The surface this nanobody covers on formate dehydrogenase from Pseudoteredinibacter isoporae is mostly helical, with methionine, isoleucine and aromatic side chains set among polar and charged ones. All structures and outcomes here are computed, and none has been measured.

Target sequence: MNSQSLINMAKQIIANQAIADPREAADALVLHLKKFWAPQMRKELTEALEKNPDYSSDVLNHAIRDLQ

Starting nanobody: QVQLVESGGGSVQAGGSLRLSCAASGKTFNTFIYGWFRQAPGKEREGVAALNVGDGSTYYADSVKGRFTVSLDNAKNTVYLQMNSLKPEDTALYYCAALATVLDSSGKPVVQDYWGQGTQVTVSA

In silico complex, binder last:
């Protein structure tokens, strides 16, 4: 339940940024997550995507790598 | 151009309930996520709950699951946090936040954050 909600919220942020280049989109997402998501939320997102790679994307994969 | 004003904080004994309100005003039609955060003195800010406006899905921190409920009244542009079974550990300054799509000076869509000033919740044993 929380896992899918966090993934969907991250996807919604990506969609609203409307950035075509996937690397640029990932960089923008990372900046947003570091600014707005509390550390435990960022950790929960990363764990969720690692457990559910089918719900991930190139943008999300880049973003969670850079959150390290 | 979104303003957020929290209300409903106060003091309550453990086991009690409070409902926080976050009134959103301004250009709220592009808001797509609302969130509640809290921060106690000397601690890091903690995400408490969030709501995706589009699909209605919610997030809750493990520490509040089953006790807190986030909801949105679109007619009033008001987000609520119902807090039940309150514990002294819930004592904090609670902030409302919103994410909206806005246009920058070049007309490019960007995601902009908005924050309220916070409302104090104090739970005594």
């Amino acid at each position: 339940m929380n896992s899918q909600s966090l993934i969907n919220m991250a996807k919604q942020i990506i969609a609203n940024q409307a950035i075509a280049d996937p690397r640029e989109a990932a960089d923008a997402l990372v900046l947003h997550l570091k600014k707005f998501w509390a550390p435990q939320m960022r950790k929960e997102l990363t764990e969720a995507l690692e457990k559910n790679p089918d719900y991930s994307s190139d943008v999300l994969n880049h973003a969670i790598r850079d959150l390290q | 151009q979104v303003q957020l004003v929290e209300s409903g904080g106060g003091s309550v004994q453990a086991g009690g309930s409070l409902r926080l309100s976050c009134a959103a005003s301004g250009k709220t039609f592009n808001t797509f996520i609302y969130g509640w955060f809290r921060q106690a003195p000397g601690k890091e800010r903690e995400g408490v709950a969030a709501l995706n406006v589009g699909d209605g899905s919610t997030y809750y921190a493990d520490s509040v699951k089953g006790r807190f409920t986030v909801s949105l009244d679109n007619a009033k542009n008001t987000v609520y946090l119902q807090m039940n079974s309150l514990k002294p550990e819930d004592t904090a300054l609670y902030y409302c936040a919103a994410l909206a799509t806005v246009l920058d000076s070049s007309g490019k869509p960007v995601v902009q954050d908005y924050w309220g000033q916070g409302t104090q919740v104090t739970v005594s044993a």

Numbering runs sequentially along each chain, with no antibody scheme. At the start, the binder's CDR1 lies against target M9, Q12, I13 and N16, while CDR2 reaches from the target's N-terminal helix to M41 and E44. CDR3 and the framework meet around target K35 and F36. The incumbent, the best design so far, is the parent of each variant.

The first variant carries L99S, replacing a CDR3 leucine that rests against target I13 and F36. It ranks far lower than the start. The model cannot place it reliably, which suggests that, in this background, the leucine's nonpolar contact helps seat the loop.

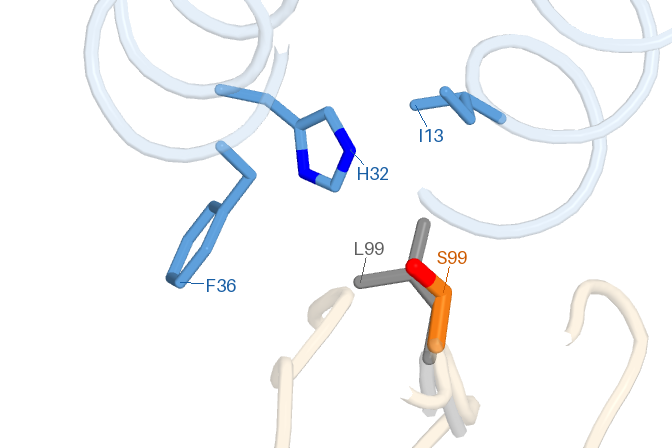
L99S beside target I13, H32 and F36, with the old side chain gray, the new one orange and target residues blue. Only one of the repeated predictions is pictured each time, with dashes for its possible hydrogen bonds; a bond that most other predictions lack is treated as absent in the text.

G54K and S57A alter CDR2, where the glycine has no lasting contact and the serine grazes target S5 and M9. Predicted affinity falls sharply. No dependable pose emerges, and such sparse contacts do not explain why.

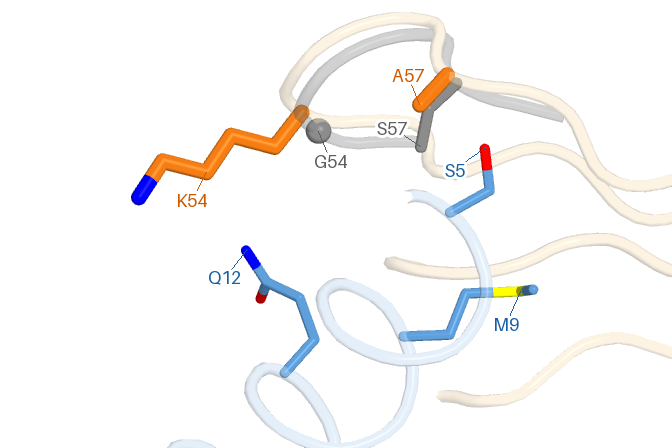
G54K and S57A near target S5, M9 and Q12.

N52L replaces a CDR2 asparagine that touches target M9. The variant outperforms the start in silico and becomes the incumbent. The leucine lies against target N8, M9 and Q12, and binder S57 settles onto target S5. A nonpolar side chain of similar size probably covers the methionine better than an amide does.

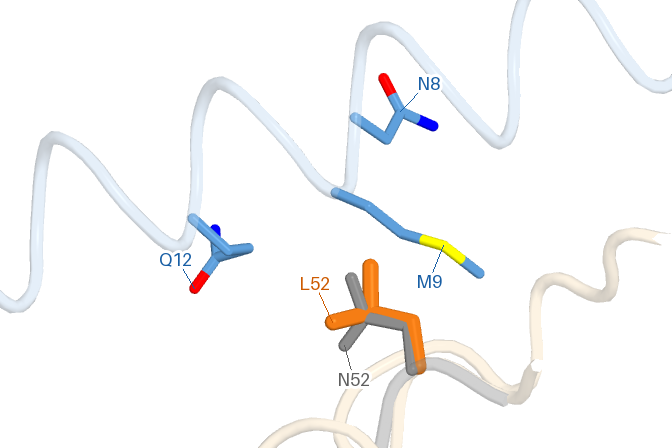
N52L with target N8, M9 and Q12.

F32E puts an acid in place of a CDR1 ring lying across target Q12, I13 and N16, while T101S trims a CDR3 threonine hydrogen-bonded to target N16. By the model, this variant is much less likely to bind. Its placement is uncertain. A charge against isoleucine is a plausible cost, though the two edits cannot be separated.

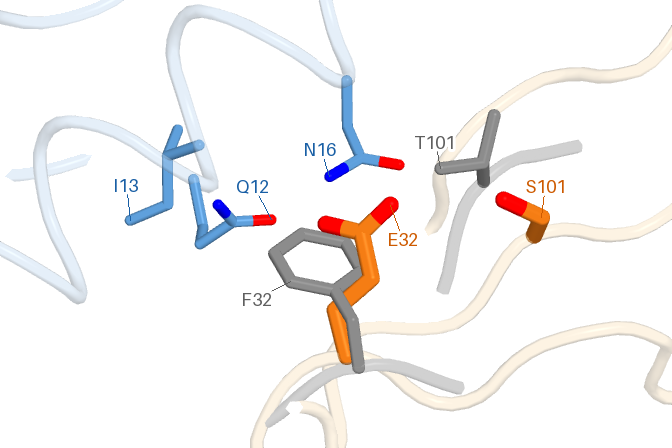
F32E and T101S, overlaid on the earlier design's pose, with target Q12, I13 and N16.

L99S returns, now with D113V. In the incumbent, binder L99 touches target I13 and H32, while D113, which began in a salt bridge with target K35, rests on target F36. The variant ranks higher, and both edits are kept. The serine only brushes target H32, and the valine stays on F36. Binder R45 gains a hydrogen bond to the backbone of target F36, while binder S57 eases off target S5. Valine may suit the aromatic neighbor better than aspartate. Evidently the effect of L99S depends on context, which now includes both N52L and D113V.

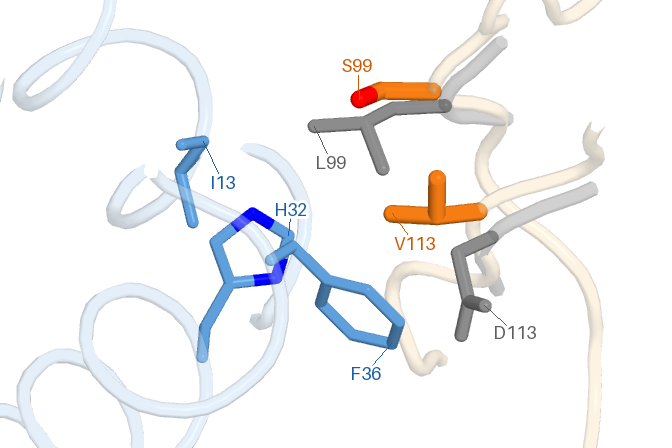
L99S and D113V with target I13, H32 and F36.

I33A shortens a CDR1 isoleucine resting on target M9 and I13, and S57A removes a hydroxyl near target S5 and M9. Together they are predicted to be very harmful. The binder finds no settled position, perhaps because alanine leaves a gap over the nonpolar patch, although S57A may contribute.

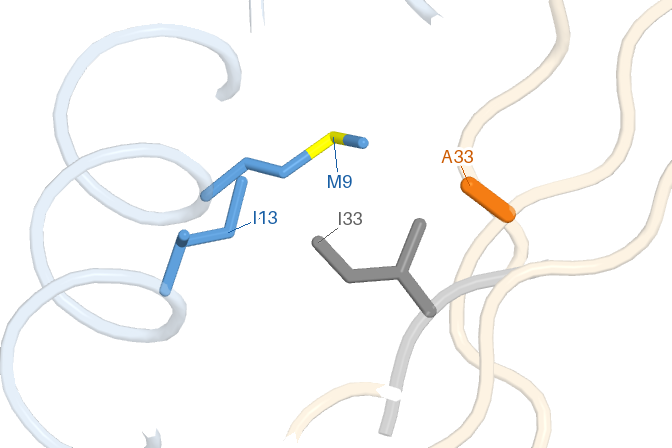
I33A beside target M9 and I13.

L52R changes the leucine covering target N8, M9 and Q12, and S57T enlarges the serine skimming target S5 and M9. The pair underperforms badly in silico. No pose is trustworthy, and a long, charged arginine may fit poorly over the methionine.

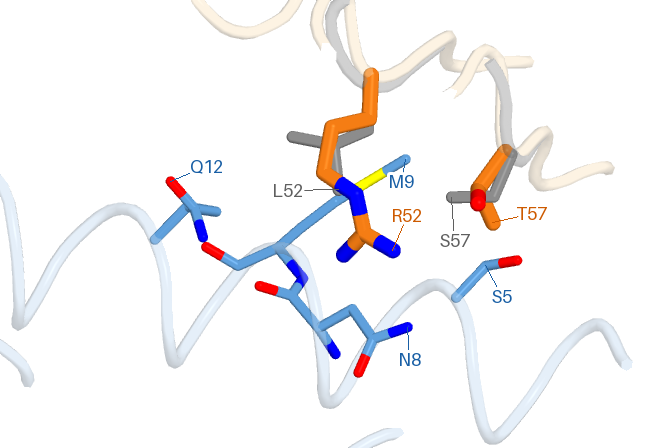
L52R and S57T, overlaid on the earlier design's pose, with target S5, N8, M9 and Q12.

L52V shortens that same leucine, while Y59V replaces a CDR2 tyrosine that touches target N2, L6, M41 and E44 and hydrogen-bonds to E44. Predicted affinity falls steeply. The model offers no firm arrangement, possibly because the valines cannot reach as far as the residues they replace.

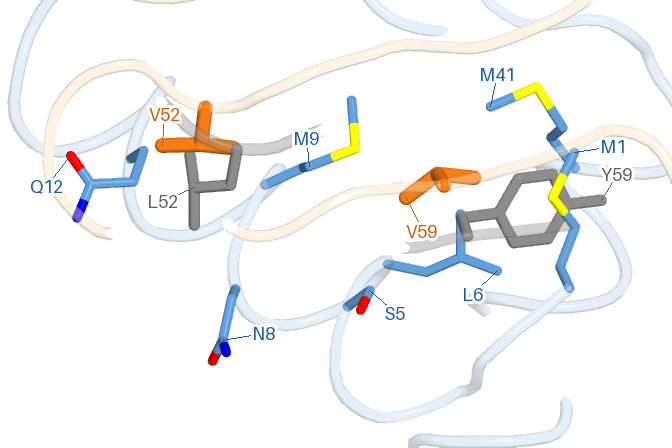
L52V and Y59V among target residues including L6, M9, Q12 and M41.

Y59R swaps the tyrosine beside target M41 and E44 for arginine, and V111N changes a CDR3 valine touching target N16 and H32. This variant ranks far below the incumbent. It cannot be placed with confidence. Both edits trade nonpolar surface for polar groups, so either could be responsible.

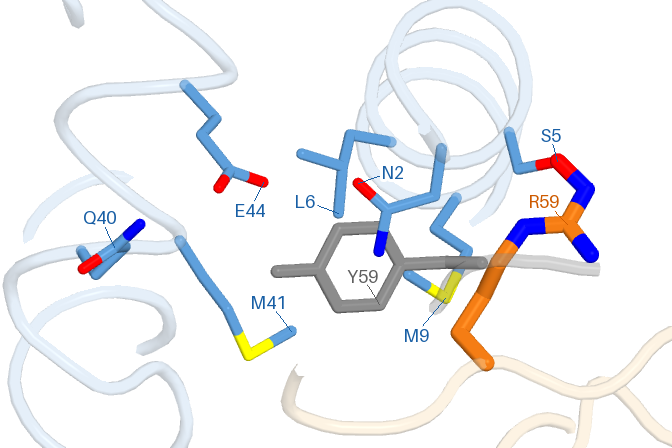
Y59R among target residues including N2, L6, M41 and E44.

T101K replaces the threonine that touches and hydrogen-bonds to target N16. The edit is predicted to be helpful and joins the incumbent. Lysine keeps the contact without the hydrogen bond, and binder P109 now meets target A18. A small shift of CDR3 may account for the gain.

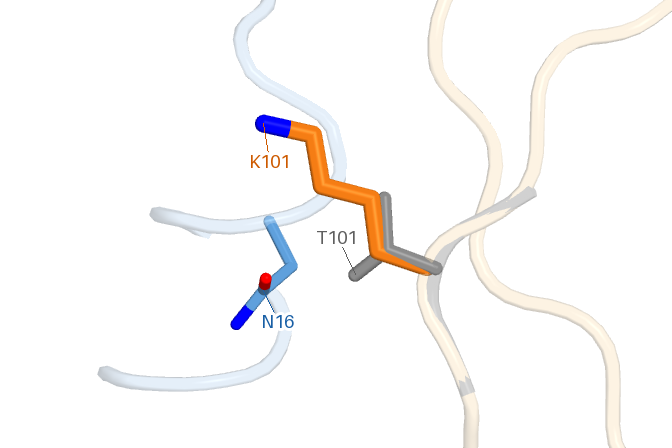
T101K beside target N16.

I33Y enlarges the isoleucine on target M9 and I13, and Y59H puts a smaller ring at the site lined by target N2, L6, M41 and E44. The model finds this variant far less likely to bind. No convincing complex forms, which could reflect crowding at the first position, lost contact at the second, or both.

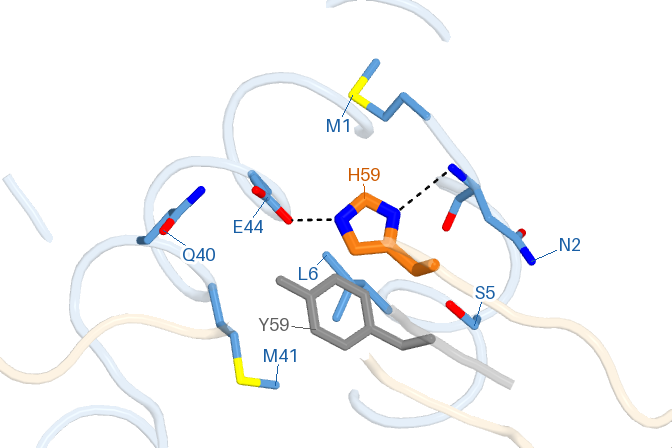
Y59H among target residues including N2, L6, M41 and E44.

I33Y is next paired with P109G, which removes the CDR3 proline touching target A18. Predicted affinity falls a long way. The tyrosine keeps target I13 and hydrogen-bonds to target H32 and W37, but loses M9, while the glycine merely skims target N16 and Q17. The new hydrogen bonds apparently do not repay the lost packing or a more flexible loop.

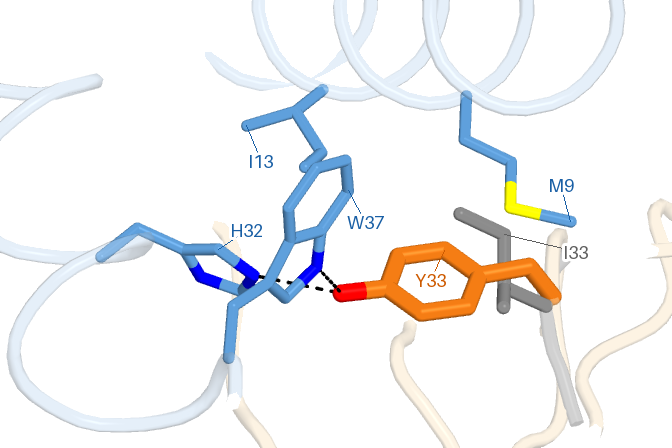
I33Y with target M9, I13, H32 and W37.

Y59F removes the hydroxyl bonded to target E44, and K101R exchanges the lysine on target N16 for another base. The variant ranks lower. Phenylalanine retains target N2, L6 and M41 but loses E44, while arginine still touches N16. The missing hydrogen bond is the likelier cause, though it is not tested alone.

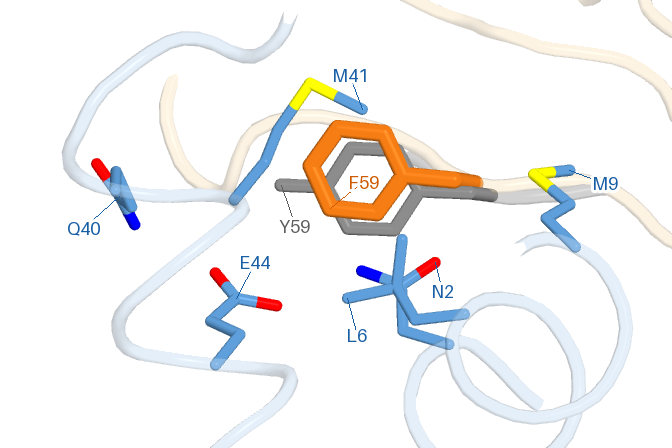
Y59F among target residues including N2, L6, M41 and E44.

T31I changes a CDR1 threonine with no consistent target contact. It is predicted to be harmless, ranking about level with the incumbent, and is not adopted. The isoleucine finds no lasting partner either.

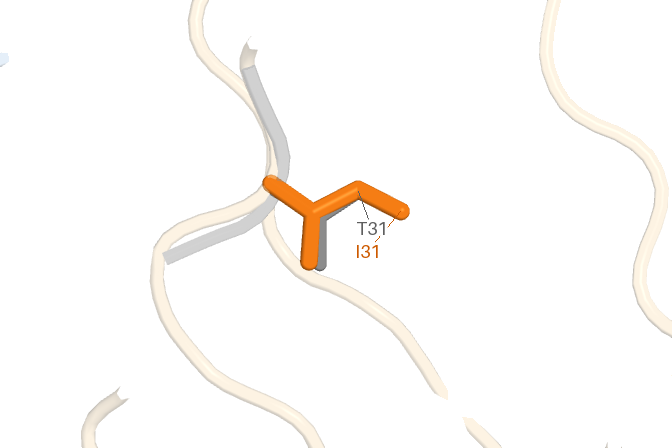
T31I, with no target residue close enough to draw.

L52D places an acid where leucine covers target N8, M9 and Q12, and P109K replaces the proline on target A18. In silico, the variant underperforms by a wide margin. Its pose is unresolved. Burying a carboxylate against methionine is probably costly, and losing the proline may add to that.

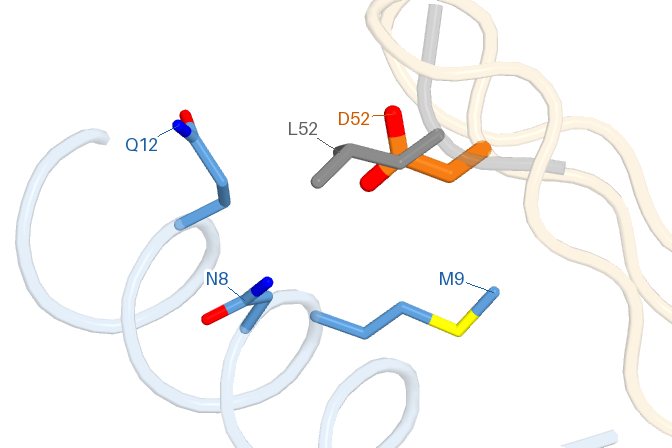
L52D with target N8, M9 and Q12.

N30H and T31I change neighboring CDR1 residues, neither in steady touch with the target. The variant ranks far higher and becomes the incumbent. Neither new side chain makes a lasting contact, but binder I33 and A97 gain target F36, and binder F37 gains target W37. Binder R45 loses its hydrogen bond to the target K35 backbone, and binder P109 leaves target A18. Since T31I alone changes little, N30H seems to matter, by itself or in combination. The effect may be indirect, as local contacts do not explain it.

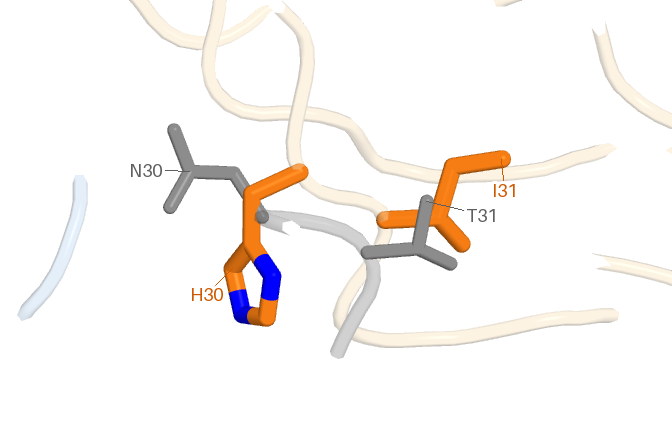
N30H and T31I, with no target residue close enough to draw.

F32L replaces the ring over target Q12, I13 and N16, and S57A changes the serine now resting on target S5. The combination is predicted to be strongly harmful. No reliable pose remains. Leucine may cover the helix less fully than a flat ring, but the serine's loss could also matter.

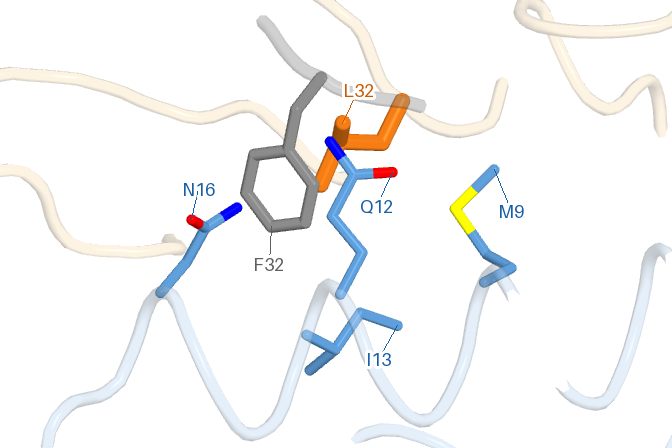
F32L with target M9, Q12, I13 and N16.

The best design overall carries N30H, T31I, N52L, L99S, T101K and D113V. It ranks far above the start, and its interface is modelled with confidence.

Final nanobody: QVQLVESGGGSVQAGGSLRLSCAASGKTFHIFIYGWFRQAPGKEREGVAALLVGDGSTYYADSVKGRFTVSLDNAKNTVYLQMNSLKPEDTALYYCAASAKVLDSSGKPVVQVYWGQGTQVTVSA

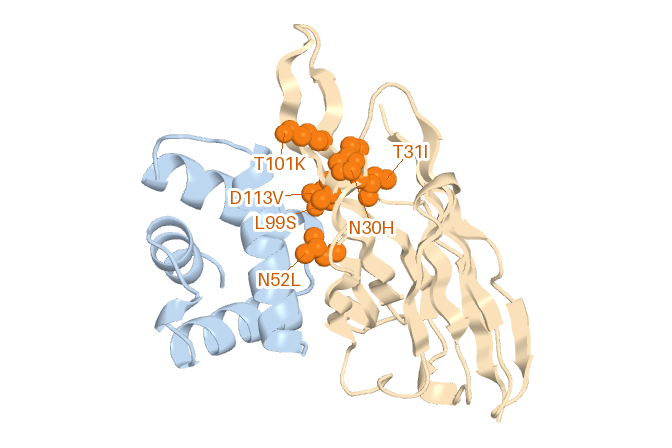
The final complex, with the target pale blue, the binder pale orange and side chains that differ from the start as orange spheres.

The predictions favor a binder that covers target M9, I13 and F36 with well-fitted nonpolar side chains. On the binder, that means phenylalanine at 32, isoleucine at 33 and leucine at 52 along the target's first helix, with F37, A97, V113 and W115 gathered around target F36. Binder position 59 favors tyrosine, whose ring meets target L6 and M41 while its hydroxyl reaches E44. Lysine at 101 suits target N16. Serine at 99, which ends up hydrogen-bonded to target H32, is favored only in designs that also carry L52 and V113, and the binder's H30 and I31 help as a pair without steady contact.

The predictions argue against charge at binder positions 32 and 52, resizing 33, and replacing Y59. Variants that alter binder S57 or P109 also rank far lower. All these warnings come from paired edits, so the share of each position remains an inference.